Shaping a nanobody against Cas2

An aspartate on an exposed loop is the landmark of this site, where residues from two nanobody loops meet on a single acidic residue. It belongs to our target, the CRISPR-associated protein Cas2 from Roseobacteraceae. Every structure here is a model, and every effect on binding comes from calculation rather than experiment.

The target: MALFSITYDLVAEKDYDRLTDRLKELDTVKVQLSHWLLSADNSTIEVKDHLAGYIDEDDKLMVIEFSKKPAFTKAFQGTNNWLSRFF

The starting nanobody: QVQLVESGGGLVQPGGSLRLSCVDSRSISRLYIVNWYRQAPGKERELVAALAPGGSTNYADSVKGRFTISRDNAKNTVYLQMRDLKPEDTAVYYCNLVNPITGKESPWGQGTQVTVSS

A model of the two together, with the target as the first chain:
Amino acid sequence: MALFSITYDLVAEKDYDRLTDRLKELDTVKVQLSHWLLSADNSTIEVKDHLAGYIDEDDKLMVIEFSKKPAFTKAFQGTNNWLSRFF
Amino acid sequence: QVQLVESGGGLVQPGGSLRLSCVDSRSISRLYIVNWYRQAPGKERELVAALAPGGSTNYADSVKGRFTISRDNAKNTVYLQMRDLKPEDTAVYYCNLVNPITGKESPWGQGTQVTVSS
Repeated sequence: MALFSITYDLVAEKDYDRLTDRLKELDTVKVQLSHWLLSADNSTIEVKDHLAGYIDEDDKLMVIEFSKKPAFTKAFQGTNNWLSRFF
Repeated sequence: QVQLVESGGGLVQPGGSLRLSCVDSRSISRLYIVNWYRQAPGKERELVAALAPGGSTNYADSVKGRFTISRDNAKNTVYLQMRDLKPEDTAVYYCNLVNPITGKESPWGQGTQVTVSS
């Protein structure tokens, strides 16, 4: 089991729905407008390759594995509850 | 190695109920899609219910409203609650795990027999 930070820049609105609908099907929390956290039993490359199938070639996606509790000023509701499962 | 053990099957009369259990000793089922399948004699294995890591569920049309899939993370157990059982529900029931990112499936277990007859 590993934790991932996922950030993206999407060009078209329909890419937004495809990617965000997929992220909702996984063990995730949306923490900022284009930033989600994910728990998965996968490598960083496996996560990136999977999510790349839900965006277009012009879109940007970054996946970073993390192991320490992130610090933030503000995040969407539910972020602290989700993080409390791991930290 | 993931090892899944199905239990809770048995002989029941039409209209009866059973609760099947799927136990994963490795405590990883929360990250996976959990599926229940069934296979009746002479038929192909069919998907009955699925539970995604995000909590969404999916059911075969033939069992909607009668079967409920759920997860107890504290017990590392996934349940299939079956109500209003019918003779056509007679089958061996299997659970498996699917990695939602790679699509890799766990090996099949032995399953648990459900027999519905009067």

Numbering runs sequentially along each chain, not by an antibody scheme. That aspartate is the target's D41, held by the binder's Y32 in CDR1 and N99 in CDR3. CDR2 lies against the target's E25, L26 and D27, while the tip of CDR3 reaches a helix bearing E46, V47 and H50. Substitutions are always in the binder, and we compare each mutant with the template, the best design so far.

Mutant 1. P53L in CDR2, together with P100M in CDR3, gives a large predicted loss. L53 lies against the target's E25 and L26, where proline touched L26 and D27, while M100 keeps the contacts with R22 and L26. The binder's R26 gains a salt bridge to D41, but its G54 loses a backbone hydrogen bond to E25 and its I101 leaves V47. Removing two prolines may loosen both loops, though we cannot divide the blame.

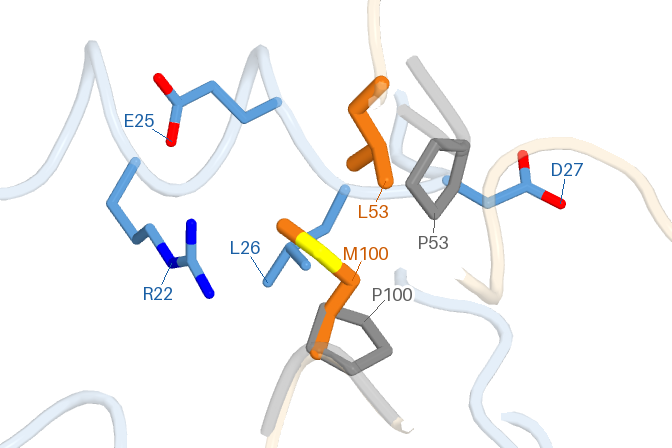
P53L and P100M near the target's R22, E25, L26 and D27, with old side chains gray, new ones orange and target residues blue. In every panel, a dashed line is a polar contact in that particular model; some don't hold up in repeat predictions, and the text doesn't count them.

Mutant 2. G54F, in CDR2, ranks far lower than the template. Glycine bonds backbone to backbone with the target's E25, and with phenylalanine the model finds no reliable way to dock the nanobody. So close an approach probably leaves no room for a ring.

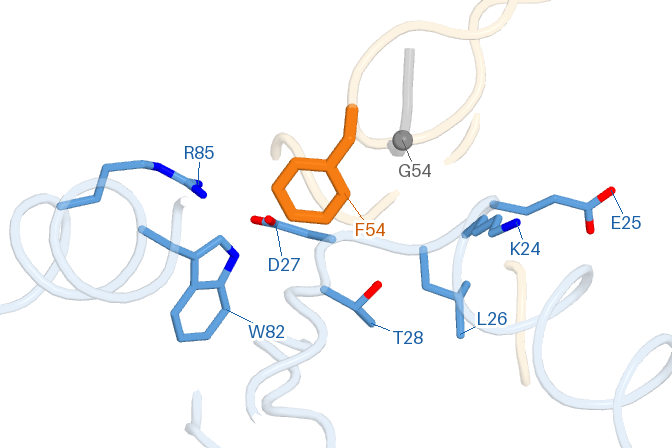
G54F laid onto the template's pose, near the target's K24 through T28, W82 and R85.

Mutant 3. With I28T in CDR1, the ranking is essentially unchanged. Isoleucine only grazes the target's D41, and threonine makes no lasting contact, so there seems to be little at stake.

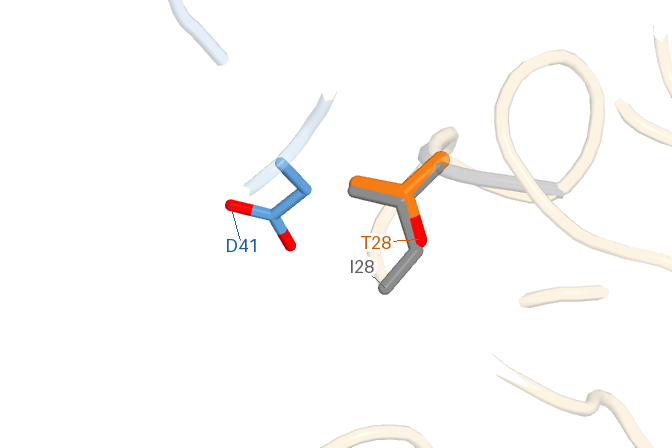
I28T beside the target's D41.

Mutant 4. P100A, in CDR3, scores about level with the template. Alanine gives up proline's packing against the target's L26 but keeps the hydrogen bond to R22. That bond uses the binder's backbone, which may explain why the ring is dispensable.

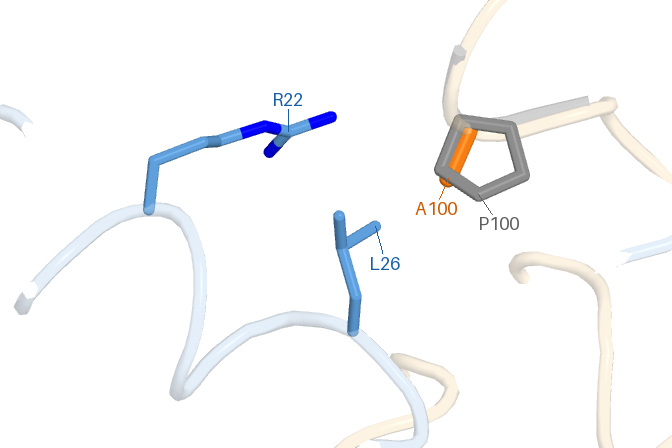
P100A with the target's R22 and L26.

Mutant 5. L31S, in CDR1, is a better predicted binder. Leucine rests against the target's M1, S39, A40 and D41, whereas serine donates or accepts hydrogen bonds with D27 and S39. The binder's I28 also settles against M1, and I101 loses touch with V47. This polar patch seems better served by a small hydroxyl group than by a hydrocarbon cover. L31S enters the template.

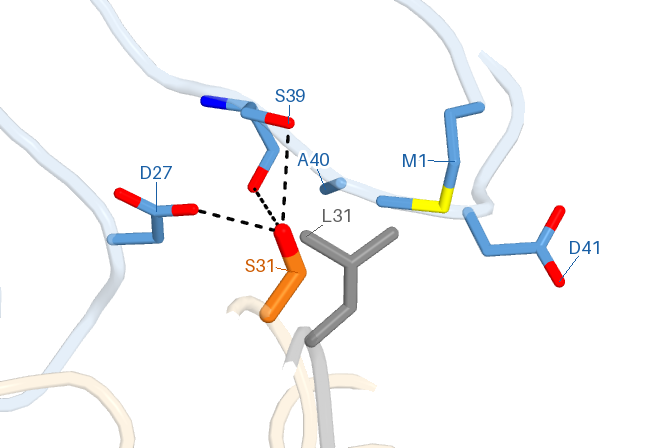
L31S among the target's M1, D27, S39, A40 and D41.

Mutant 6. Pairing S31I with P100A ranks lower. Isoleucine touches the target's M1, D27, S39, A40 and D41, but cannot make serine's hydrogen bonds. A100 again keeps R22 and loses L26, while the binder's I101 regains V47 and I28 leaves M1. Since P100A alone was neutral on the earlier template, position 31 is the likelier cause, with broader packing a poor exchange for polar partners.

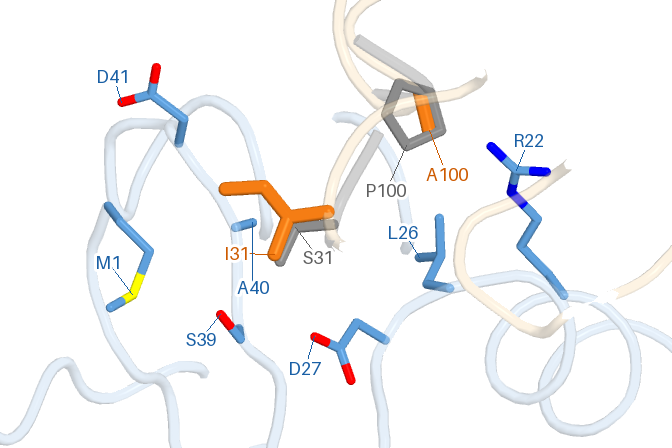
S31I and P100A with the target's M1, R22, L26, D27, S39, A40 and D41.

Mutant 7. G54L produces a predicted loss. Leucine leans on the target's K24 and L26, and the backbone bond to E25 disappears. The binder's I101 picks up L26, and I28 releases M1. As with phenylalanine, a side chain here probably keeps the two backbones from meeting.

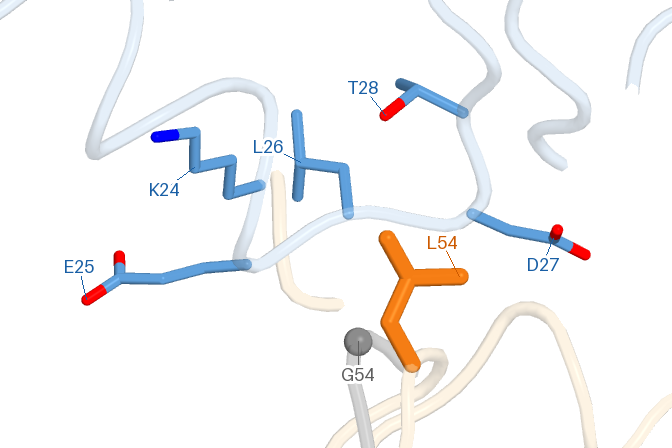
G54L against the target's loop and helix residues K24 through T28.

Mutant 8. I28S makes no real difference to the ranking. In this template isoleucine packs against the target's M1, which serine merely brushes. The binder's S31 now touches M1 and D27, perhaps making up for it.

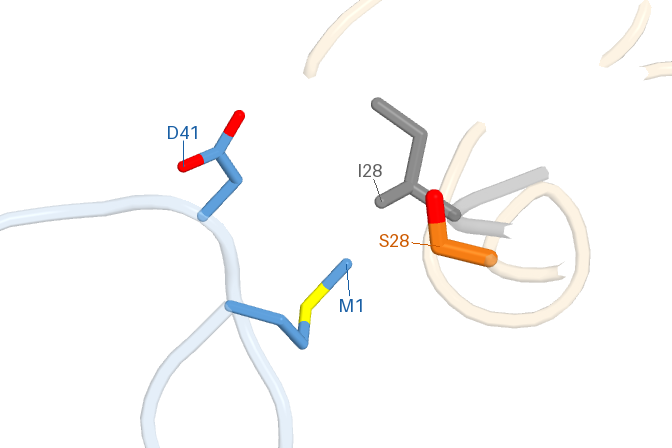
I28S near the target's M1 and D41.

Mutant 9. I28L also ranks alongside the template. Leucine meets the target's M1 just as isoleucine does, so moving the branch point of this hydrophobic side chain appears to matter little.

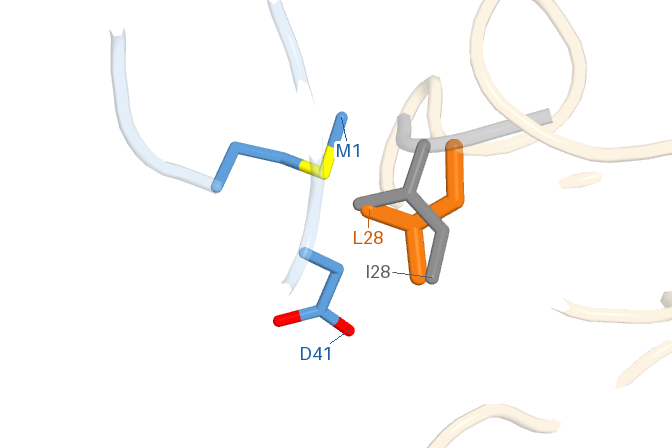
I28L with the target's M1 and D41.

Mutant 10. S31K is a much poorer predicted binder. Lysine forms a salt bridge with the target's D41 and lies along M1 and A40, but the hydrogen bonds to D27 and S39 are gone, as is the binder's I28 contact with M1. An acidic patch might seem to invite a positive charge, yet lysine is probably too long to serve the partners that serine reaches.

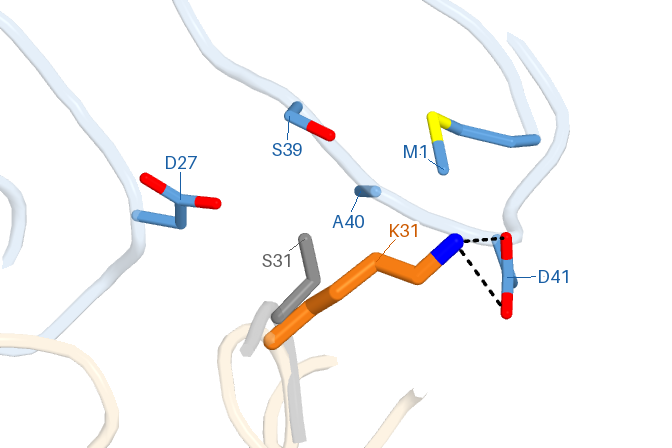
S31K among the target's M1, D27, S39, A40 and D41.

Mutant 11. A52S in CDR2, combined with K104A in CDR3, brings a predicted gain. Alanine at 52 hardly reaches the target's E25, while serine hydrogen-bonds to it, and the binder's S31 adds packing against D27. Position 104 has no stable target contact before or after. The new hydrogen bond is the visible explanation, but neither substitution is tested alone, and removing a charge could also matter. We carry both forward.

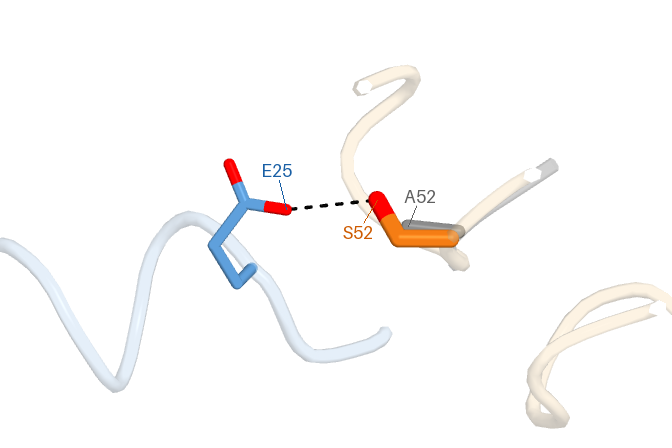
A52S beside the target's E25.

Mutant 12. I101W, at the tip of CDR3, scores far below the template. Isoleucine nestles against the target's N42, E46 and H50, and with tryptophan no convincing complex emerges. The space between loop and helix is probably too small for an indole ring.

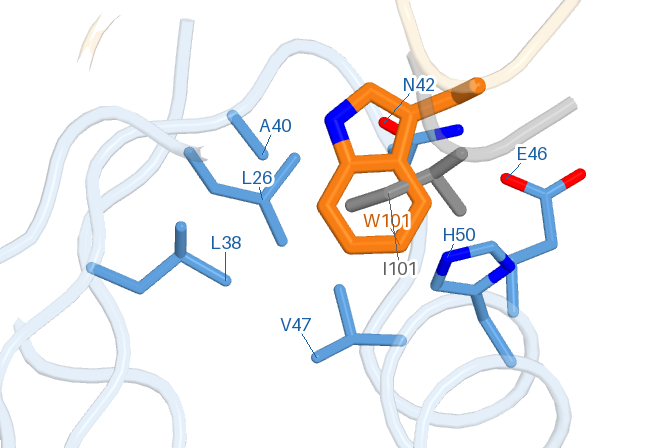
I101W near the target's L26, A40, N42, E46, V47 and H50.

Mutant 13. N99Y, in CDR3, ranks much worse. Asparagine hydrogen-bonds to both the target's N42 and the backbone of D41. Tyrosine bonds to and packs against D41 but abandons N42, and the binder's Y32 loses its hold on D41 altogether. The binder's S31 also shifts its packing from D27 to M1. The larger residue apparently displaces its neighbor, disrupting a network that the compact amide supports.

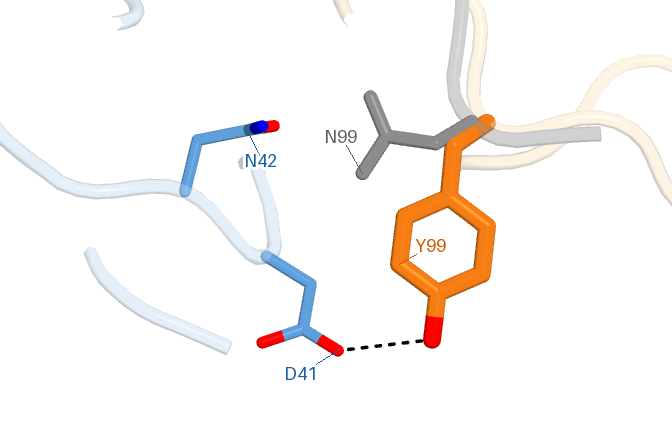
N99Y with the target's D41 and N42.

Mutant 14. V98A, in CDR3, ranks higher. Neither valine nor alanine makes a steady contact with the target. The binder's I101 and T102 actually stop packing against E46, and I28 slips from M1, so the contacts do not explain the gain. A smaller side chain might change how the loop sits, but that is conjecture. V98A joins the template.

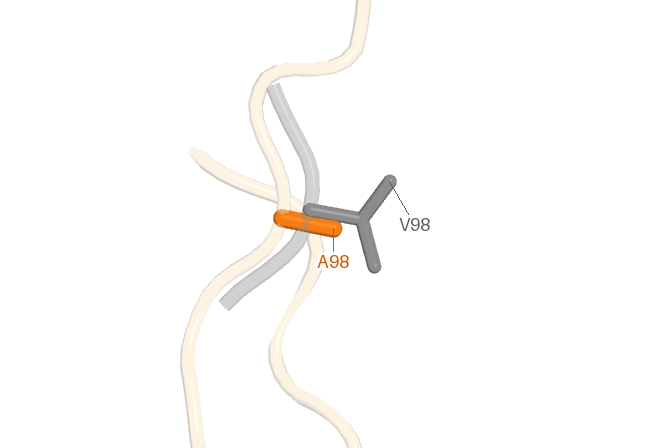
V98A, with no target residue close enough to be drawn.

Mutant 15. I28N leaves the ranking about where it was. Asparagine packs against the target's M1, which isoleucine now only skims, and the binder's S31 touches M1 too. Contact with M1 comes and goes at position 28 with little apparent consequence.

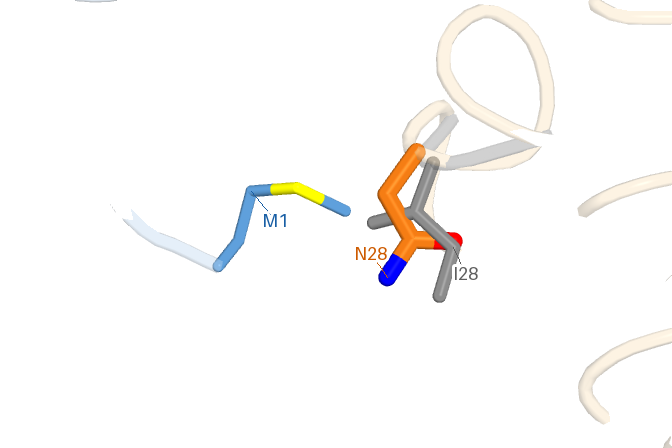
I28N beside the target's M1.

Mutant 16. For I101A we see a large predicted loss. Isoleucine packs against the target's N42 and H50, and with alanine the model cannot place the nanobody with confidence. Taken with tryptophan, this suggests a space that must be filled but not overfilled.

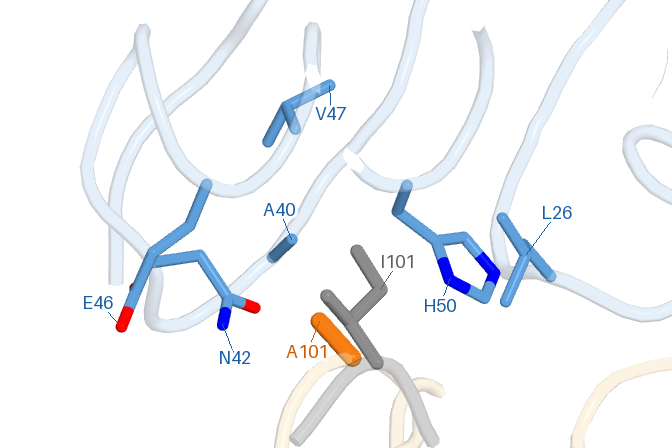
I101A laid onto the template's pose, near the target's L26, A40, N42, E46, V47 and H50.

Mutant 17. G54K ranks far below the template. Lysine packs against the target's E25 and bonds to the backbone of T28, but glycine's backbone bond to E25 is lost, along with the hydrogen bonds that the binder's S52 and S56 make to that residue. The binder's I28 and I101 gain contacts with M1 and L26 respectively, without rescuing the mutant. Once more, a side chain at 54 seems to unseat CDR2.

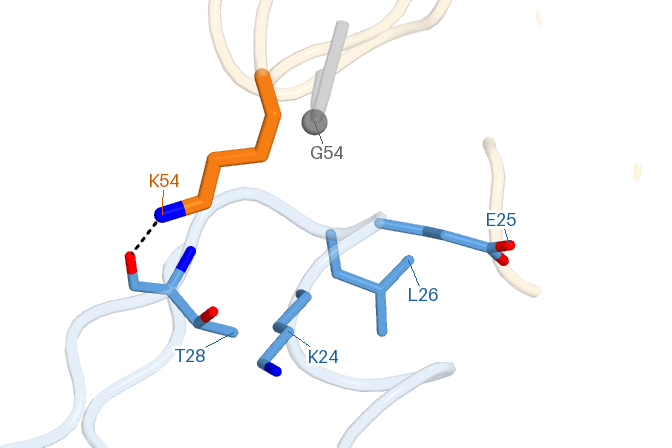
G54K near the target's K24, E25, L26 and T28.

The best design overall is mutant 14, which carries L31S, A52S, V98A and K104A. It ranks far above the starting nanobody, and its interface is modelled with confidence.

Its sequence: QVQLVESGGGLVQPGGSLRLSCVDSRSISRSYIVNWYRQAPGKERELVAALSPGGSTNYADSVKGRFTISRDNAKNTVYLQMRDLKPEDTAVYYCNLANPITGAESPWGQGTQVTVSS

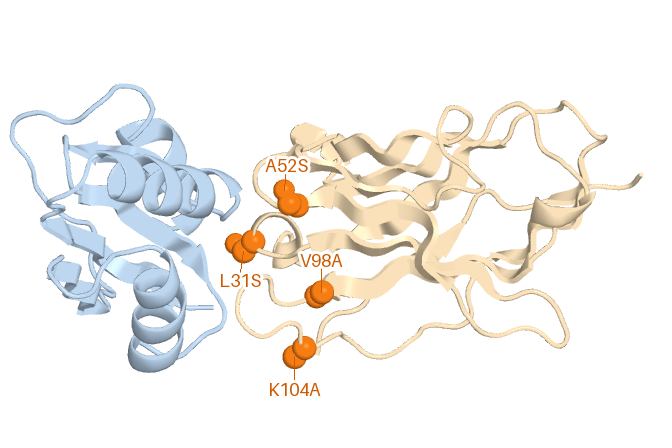
The final complex, with the target pale blue, the binder pale orange and side chains that differ from the start shown as orange spheres.

So what does this target want from a binder? The predictions favor compact polar side chains facing its acidic loops. Serine at the binder's position 31 pairs with the target's D27 and S39, while the binder's N99 and Y32 hold D41, with N99 also reaching N42. In CDR2, they favor glycine at 54, whose backbone meets the target's E25, flanked by serines at 52 and 56 that bond to the same residue. At 101, they favor a medium-sized hydrophobic side chain, isoleucine, against the target's N42 and H50.

Alanine at 98 is preferred to valine for reasons we cannot see, and alanine at 104 is supported only in company with S52. Position 28 accepts every replacement tried, and 100 tolerates alanine, though replacing the prolines at 53 and 100 together with larger residues fares badly. The predictions argue against bulk at 54 or 99, long or greasy residues at 31, and a much larger or smaller residue at 101. Above all, they discourage buying a new contact, even a salt bridge, at the price of these close hydrogen bonds.